# A nanobody against a dinitrogenase iron-molybdenum cofactor biosynthesis protein

The target, from Candidatus Verstraetearchaeota, is shown here as what may be a single domain: MKLAIVTDDGVNVSKHFGRAPYYLVVEVEGSSIKEKRLVPKLGHGQFHHGAHQQESRGPHMGSDQKHRAIINPISDCQVVICGGMGMGAYQSLILNGIRPIITNIDRAEEAIDAYLNGRIEDHPELIH

The starting nanobody, numbered sequentially along its chain, is: QVQLVESGGGLVQAGDSLRLSCAASGRSVRFYDMGWFRQALGKEREFVAVIDRFGGETYYTDSVKGRFTISRDNAKNTVYLQMNSLKPEDTAVYYCARTNIYRPNIQDEEEIYKYWGQGTQVTVSS

Modelled complex:
Amino acid sequence: MKLAIVTDDGVNVSKHFGRAPYYLVVEVEGSSIKEKRLVPKLGHGQFHHGAHQQESRGPHMGSDQKHRAIINPISDCQVVICGGMGMGAYQSLILNGIRPIITNIDRAEEAIDAYLNGRIEDHPELIH
Amino acid sequence: QVQLVESGGGLVQAGDSLRLSCAASGRSVRFYDMGWFRQALGKEREFVAVIDRFGGETYYTDSVKGRFTISRDNAKNTVYLQMNSLKPEDTAVYYCARTNIYRPNIQDEEEIYKYWGQGTQVTVSS
Repeated sequence: MKLAIVTDDGVNVSKHFGRAPYYLVVEVEGSSIKEKRLVPKLGHGQFHHGAHQQESRGPHMGSDQKHRAIINPISDCQVVICGGMGMGAYQSLILNGIRPIITNIDRAEEAIDAYLNGRIEDHPELIH
Repeated sequence: QVQLVESGGGLVQAGDSLRLSCAASGRSVRFYDMGWFRQALGKEREFVAVIDRFGGETYYTDSVKGRFTISRDNAKNTVYLQMNSLKPEDTAVYYCARTNIYRPNIQDEEEIYKYWGQGTQVTVSS
């Protein structure tokens, strides 16, 4: 199975799903890590700003298309771990079959370890 | 800050149905795994059912499969346990519980549930 950690640097869990430039993708068999790789992620700044969000007309990507583009690199992951995200991203992950876990753990390796040991806490109060 | 309040228990005959409700305060139940446990007199509390936060998948202990249904109403912030074809062996205090700990395929362990209701008595006479 695979899990993804949203990260700015490959070391720390990002608190900002939309802005973060990477996923750290971890392949696991049982409780053993088989592989880790840093995967580029589309960030919030790579889309036209939706500050005028009246469902963009014309060729602009809607929020649903943006979430699919952001999510596509981890479509084979069962879980994504992040320090915070918007409700739209949260719901889009679930609709795409990816379980979002919102952690207050700062270090990616600690978050992975907590997950593998079945002790990771979810913090939905950090959804914004 | 979260309170879970069960209701709907009572005395019924074997073969009857009951619907238990668990009213939650605070953050929506949709963000948590919500479970029902039961404790018969002189026995340890046991897992009955859970509804997960990731699409509403449900899991049941073997002795209630096909008879009990867990569900939720996010608008009412309430979890239900529909209990059909009740048997004397179902006699117990039923507890609603909530967890924020994620364990894939292991939501039936009591130890991960941090918040519990006070319980509601279900008594099934033969």

The target site combines helical residues (Met87, Tyr90, Ile94, Tyr115, Pro124, Glu125), strand residues (Val79, Arg99, Pro100, Ile101) and loops, including Gly118 to His123. All structures and outcomes here are model predictions, untested at the bench. Each step makes swaps in the parent sequence, the best design so far, and is judged against it.

## CDR2 and the target's strands

The first step is D52N+F54M. The binder's Asp52 only grazes target Arg99, while Phe54 lies against Ile94, Arg99 and Pro100. The variant scores far below the parent, with no reliable placement on the target. A flexible methionine may replace the flat ring poorly, though the two swaps cannot be separated.

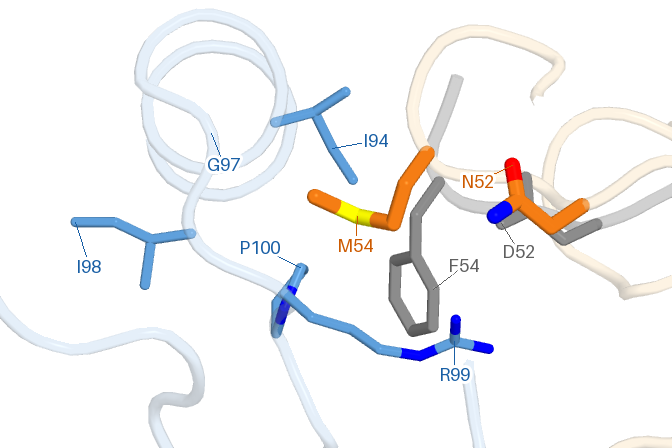
D52N+F54M near target Ile94, Arg99 and Pro100, with old side chains gray, new ones orange and target residues blue. Dashes in these pictures mark polar contacts in a single prediction; the text counts only contacts that most of the models share.

R30L+F54Q changes the same ring along with CDR1's Arg30, which brushes target Met87 and Gln91. It comes out far behind in the prediction, again without a dependable pose. Polar glutamine plausibly suits the largely nonpolar surface under Phe54 badly.

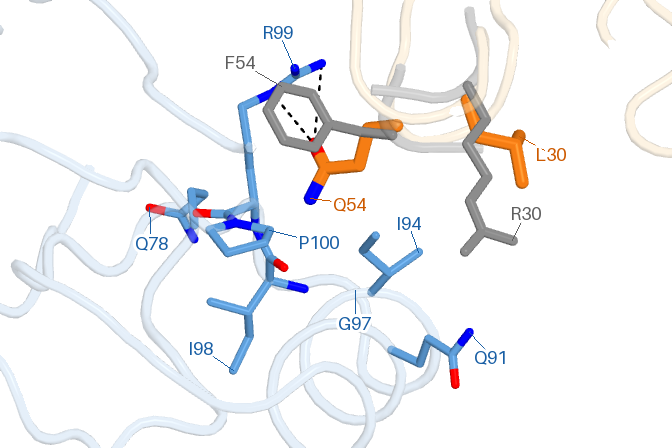
R30L+F54Q with target Gln91, Ile94, Arg99 and Pro100.

D52P+Y102H pairs the marginal Asp52 with CDR3's Tyr102. That tyrosine rests on target Val79, Arg99, Ile101 and Tyr115, and hydrogen-bonds to Arg99 and, backbone to backbone, to Ile120. This scores far below the parent, and the model cannot settle on a complex. Histidine may underfill the site, or proline may distort CDR2.

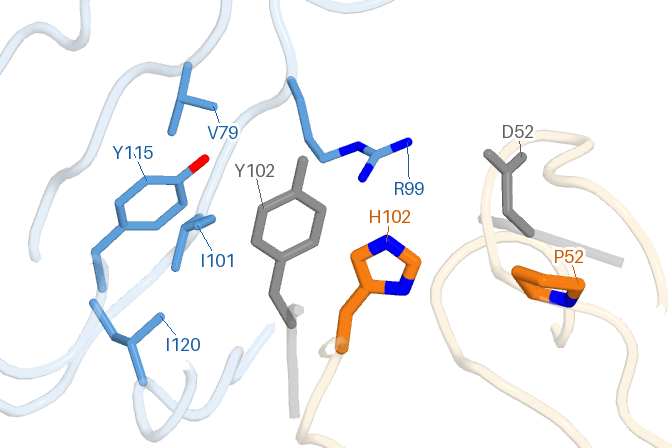
D52P+Y102H with target Val79, Arg99, Ile101, Tyr115 and Ile120.

## Around the target's Pro124

R27N+R53K replaces two binder arginines: Arg27 leans on target Pro124 and Glu125, and Arg53 lies against Asp122, forming a salt bridge. The pair falls far behind in the prediction and yields no trustworthy pose. Lysine keeps the charge, so arginine's shape or Arg27's reach may matter.

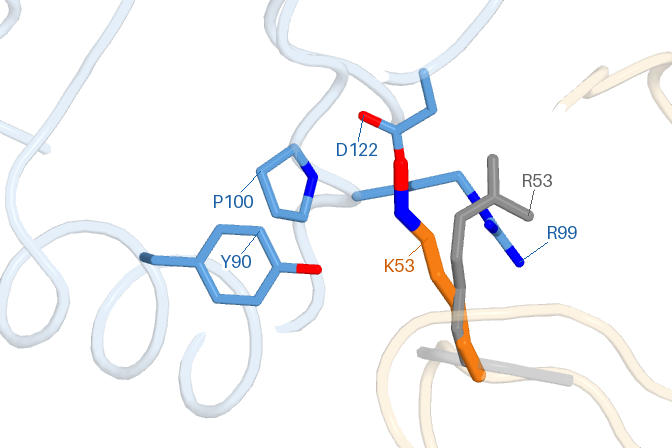
R53K with target Tyr90, Arg99, Pro100 and Asp122.

In R30M+Y32W, the binder gives up the lightly engaged Arg30 and Tyr32, which sits on target Pro124. The result scores far below the parent, its placement uncertain. Tryptophan may be too bulky here, but neither swap is tested alone.

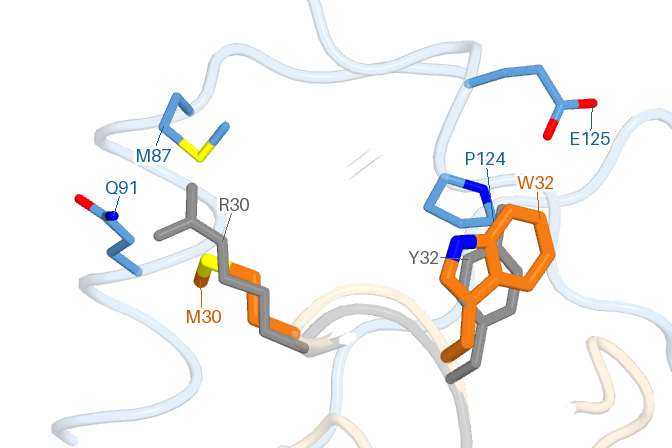
R30M+Y32W with target Met87, Gln91, Pro124 and Glu125.

R27M+F31M removes Arg27 from Pro124 and Glu125, and Phe31 from among target Met87, Tyr90, Pro124 and Ile127. It too comes out far behind, with no credible predicted complex. Losing a ring that spans so much nonpolar surface is a likely contributor.

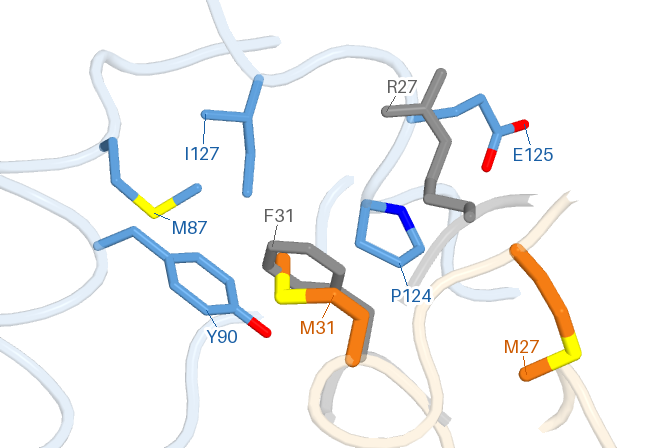
R27M+F31M with target Met87, Tyr90, Pro124, Glu125 and Ile127.

## The rim of the interface

D52S alone shortens the binder side chain that grazes target Arg99. It scores about level with the parent and is not kept. Ser52 makes no lasting contact, so the acid seems dispensable, which points tentatively to the partner swaps in the earlier Asp52 steps.

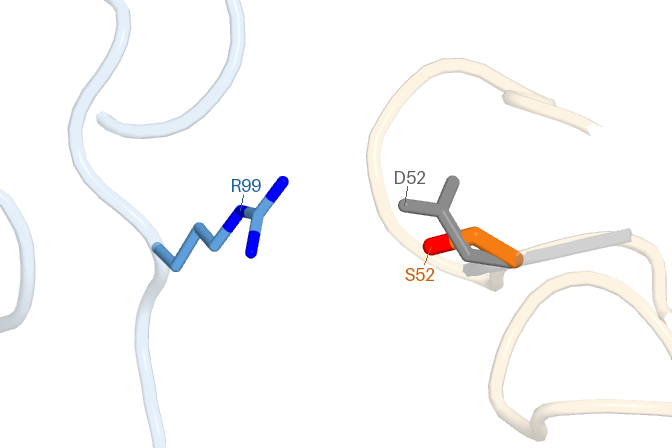
D52S beside target Arg99.

R30Q+Q107N changes Arg30, at the fringe of target Met87 and Gln91, and CDR3's Gln107, which has no persistent contact. This scores above the parent and replaces it. Neither new residue holds on to the target. Elsewhere, binder Ile101 gains contact with Glu121 and Tyr102 with Ile120, while Arg53 loses its packing against Asp122. The benefit may be indirect, and cannot be assigned to either swap.

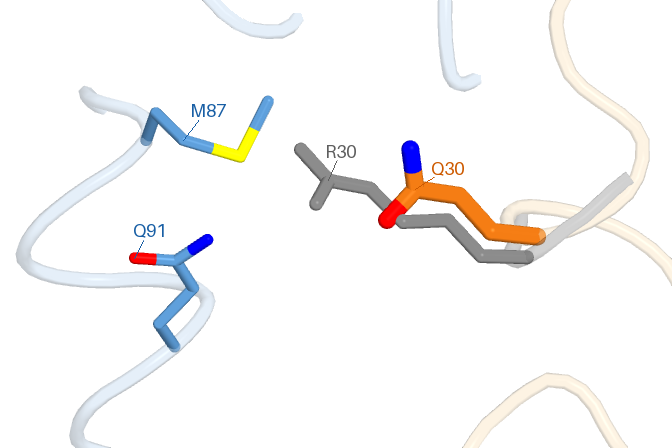
R30Q near target Met87 and Gln91.

G55Y puts a side chain on a CDR2 glycine that only skims target Ile94. It comes out ahead in the prediction and becomes the parent sequence. Tyr55 lies against Ile94, Gly97 and Arg99 and hydrogen-bonds to the Ile94 backbone, although Tyr102 loses its hydrogen bond to Arg99. The ring probably helps by covering unused surface beside Phe54 while adding a polar anchor.

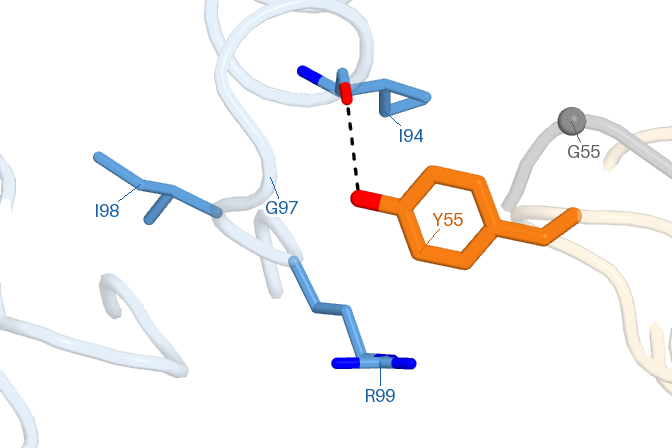
G55Y with target Ile94, Gly97, Ile98 and Arg99.

Q30R+I106P restores Arg30 and changes CDR3's Ile106; neither outgoing residue touches the target consistently. The variant scores above the parent, and both swaps carry forward. The new residues also stay clear, but binder Asn100 now meets Glu121 and binder Ile101 meets Arg119. Proline might steady CDR3, though its share is not isolated.

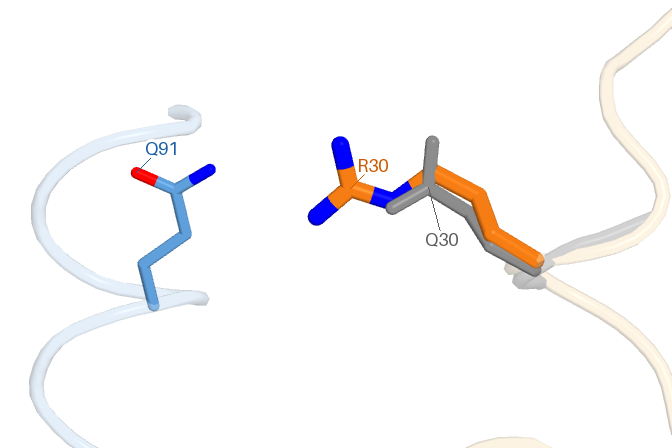
Q30R near target Gln91.

## The aromatic contacts and the Gly118–His123 loop

F54M+I101P alters Phe54, now against target Ile94, Arg99, Pro100 and Ile101, and the binder's own Ile101, which rests on Arg119 and Glu121. It scores far below the parent, with no convincing pose. Besides the lost ring, proline could disturb the backbone between the hydrogen-bonding Asn100 and Tyr102.

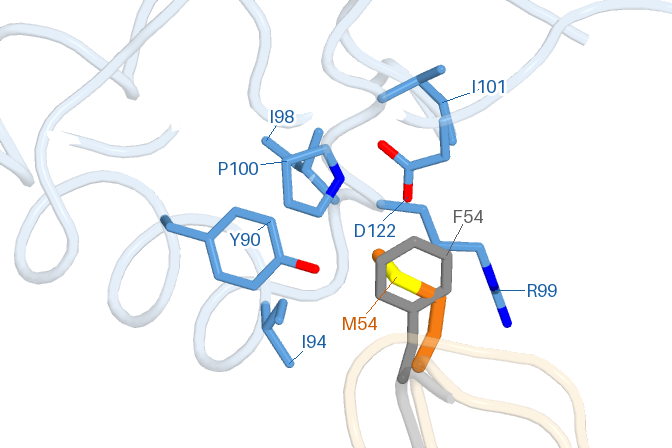
F54M, laid onto the parent's pose, with target Ile94, Arg99, Pro100 and Ile101.

Y32M+I101W exchanges the tyrosine on target Pro124 and the isoleucine on Arg119 and Glu121. The prediction puts it far behind. Met32 loses hold of the target, while Trp101 keeps the same neighbors. Binder Arg27 leaves Pro124, Phe54 leaves target Ile101, Asn100 loses a hydrogen bond to Asp122, and Arg103 nears the like-charged Arg119. The whole interface appears to shift.

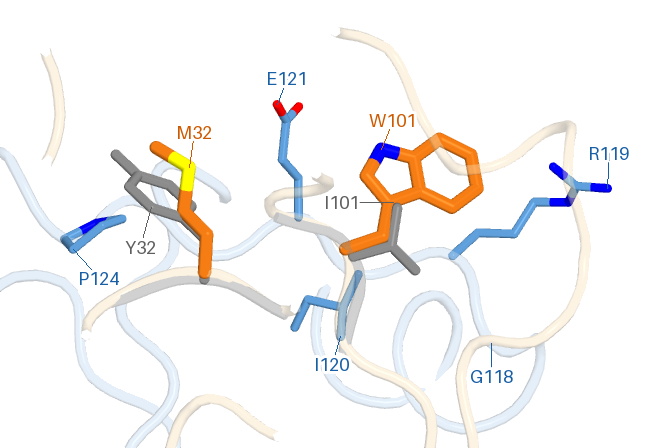
Y32M+I101W with target Arg119, Glu121 and Pro124.

F54S alone removes the ring from target Ile94, Arg99, Pro100 and Ile101. This scores far below the parent. Ser54 reaches only Arg99, and Tyr55 loses its hydrogen bond. Binder Asp52 and Glu57 gain salt bridges to Arg99, but these apparently cannot replace the nonpolar packing. That fits every earlier variant lacking Phe54.

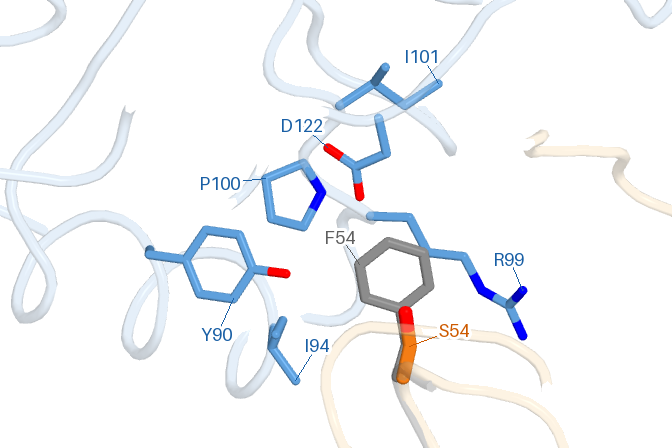
F54S with target Ile94, Arg99, Pro100 and Ile101.

R53G+N100D removes Arg53's salt bridge to target Asp122 and changes Asn100, which touches Glu121 and hydrogen-bonds to the Asp122 backbone through both its backbone and side chain. The variant comes out far behind in the prediction. Gly53 makes no stable contact, and Asp100 keeps the backbone bond but loses the other and sets a negative charge beside Glu121. Binder Tyr32 gains a bond to Glu125, but Phe31 leaves Met87 and Ile127. Both swaps make the binder more negative opposite an acidic stretch, a likely cause.

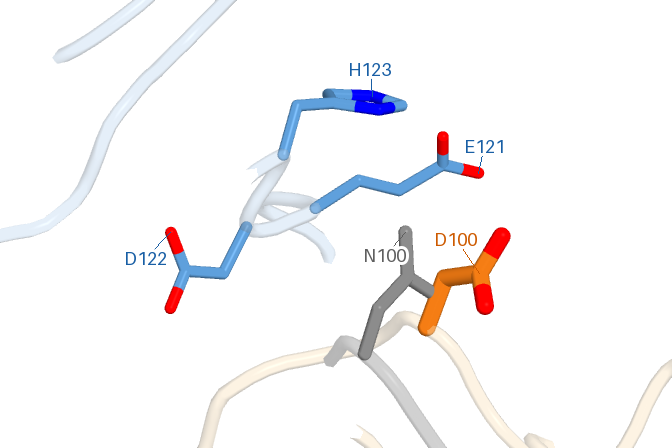
N100D with target Glu121, Asp122 and His123.

F31L trades the ring among target Met87, Tyr90, Pro124 and Ile127 for a smaller aliphatic group. It scores far below the parent. Leu31 retains only Pro124, and binder Arg27, Phe54 and Asn100 each lose a contact. As with methionine here, being hydrophobic seems insufficient without the ring's breadth.

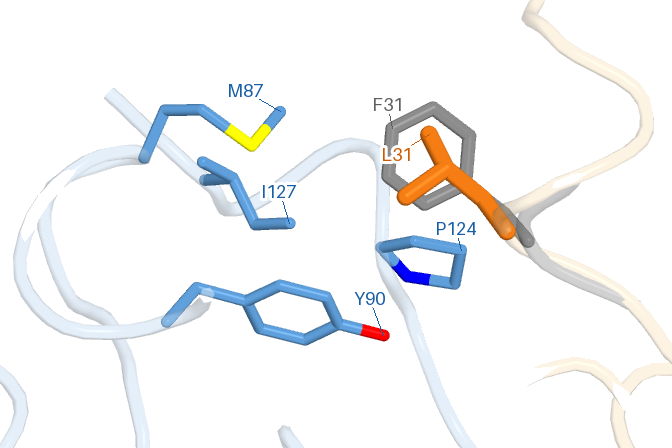
F31L with target Met87, Tyr90, Pro124 and Ile127.

I101W, now alone, enlarges the binder residue on target Arg119 and Glu121. It comes out far behind in the prediction. Trp101 touches both, and the only lost contact is between Phe54 and target Ile101, which hardly explains so large a drop. Still, this swap could account for the Y32M+I101W result by itself.

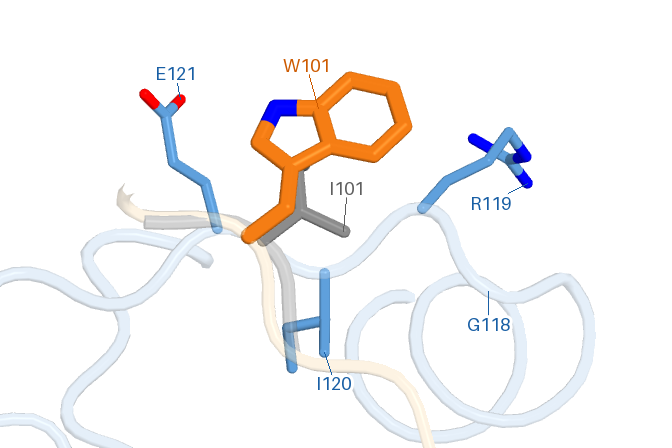
I101W with target Gly118, Arg119, Ile120 and Glu121.

## What the target wants

The best design carries G55Y+I106P+Q107N, with Arg30 restored, and scores far above the start with a confidently predicted interface: QVQLVESGGGLVQAGDSLRLSCAASGRSVRFYDMGWFRQALGKEREFVAVIDRFYGETYYTDSVKGRFTISRDNAKNTVYLQMNSLKPEDTAVYYCARTNIYRPNPNDEEEIYKYWGQGTQVTVSS

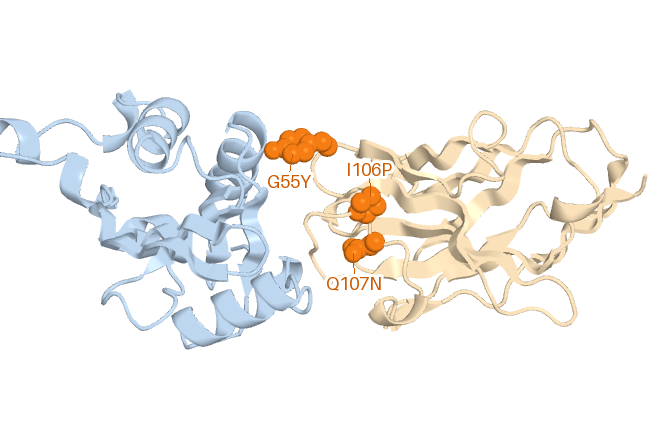
The final complex, target pale blue and binder pale orange, with side chains that differ from the start as orange spheres.

The predictions favor aromatic rings on the target's nonpolar patches: binder Phe31 among Met87, Tyr90, Pro124 and Ile127, Phe54 over Ile94, Arg99 and Pro100, and Tyr55 beside it, bonded to the Ile94 backbone. Tyr102 on the strands, and Tyr32 and Arg27 on Pro124, also look worth keeping, though they were changed only in pairs.

Along the target's loop, the favored design pairs the backbones of binder Asn100 and Tyr102 with Asp122 and Ile120, while Arg103 bonds to the Gly118 backbone. Positive Arg53 and Lys114 meet Asp122 and Glu121, with neutral Asn100 and modestly sized Ile101 close by. The predictions argue against smaller side chains at binder positions 31 and 54, tryptophan at 101 and, less certainly, added negative charge facing the acidic loop. Positions 52, 106 and 107 appear to offer more freedom.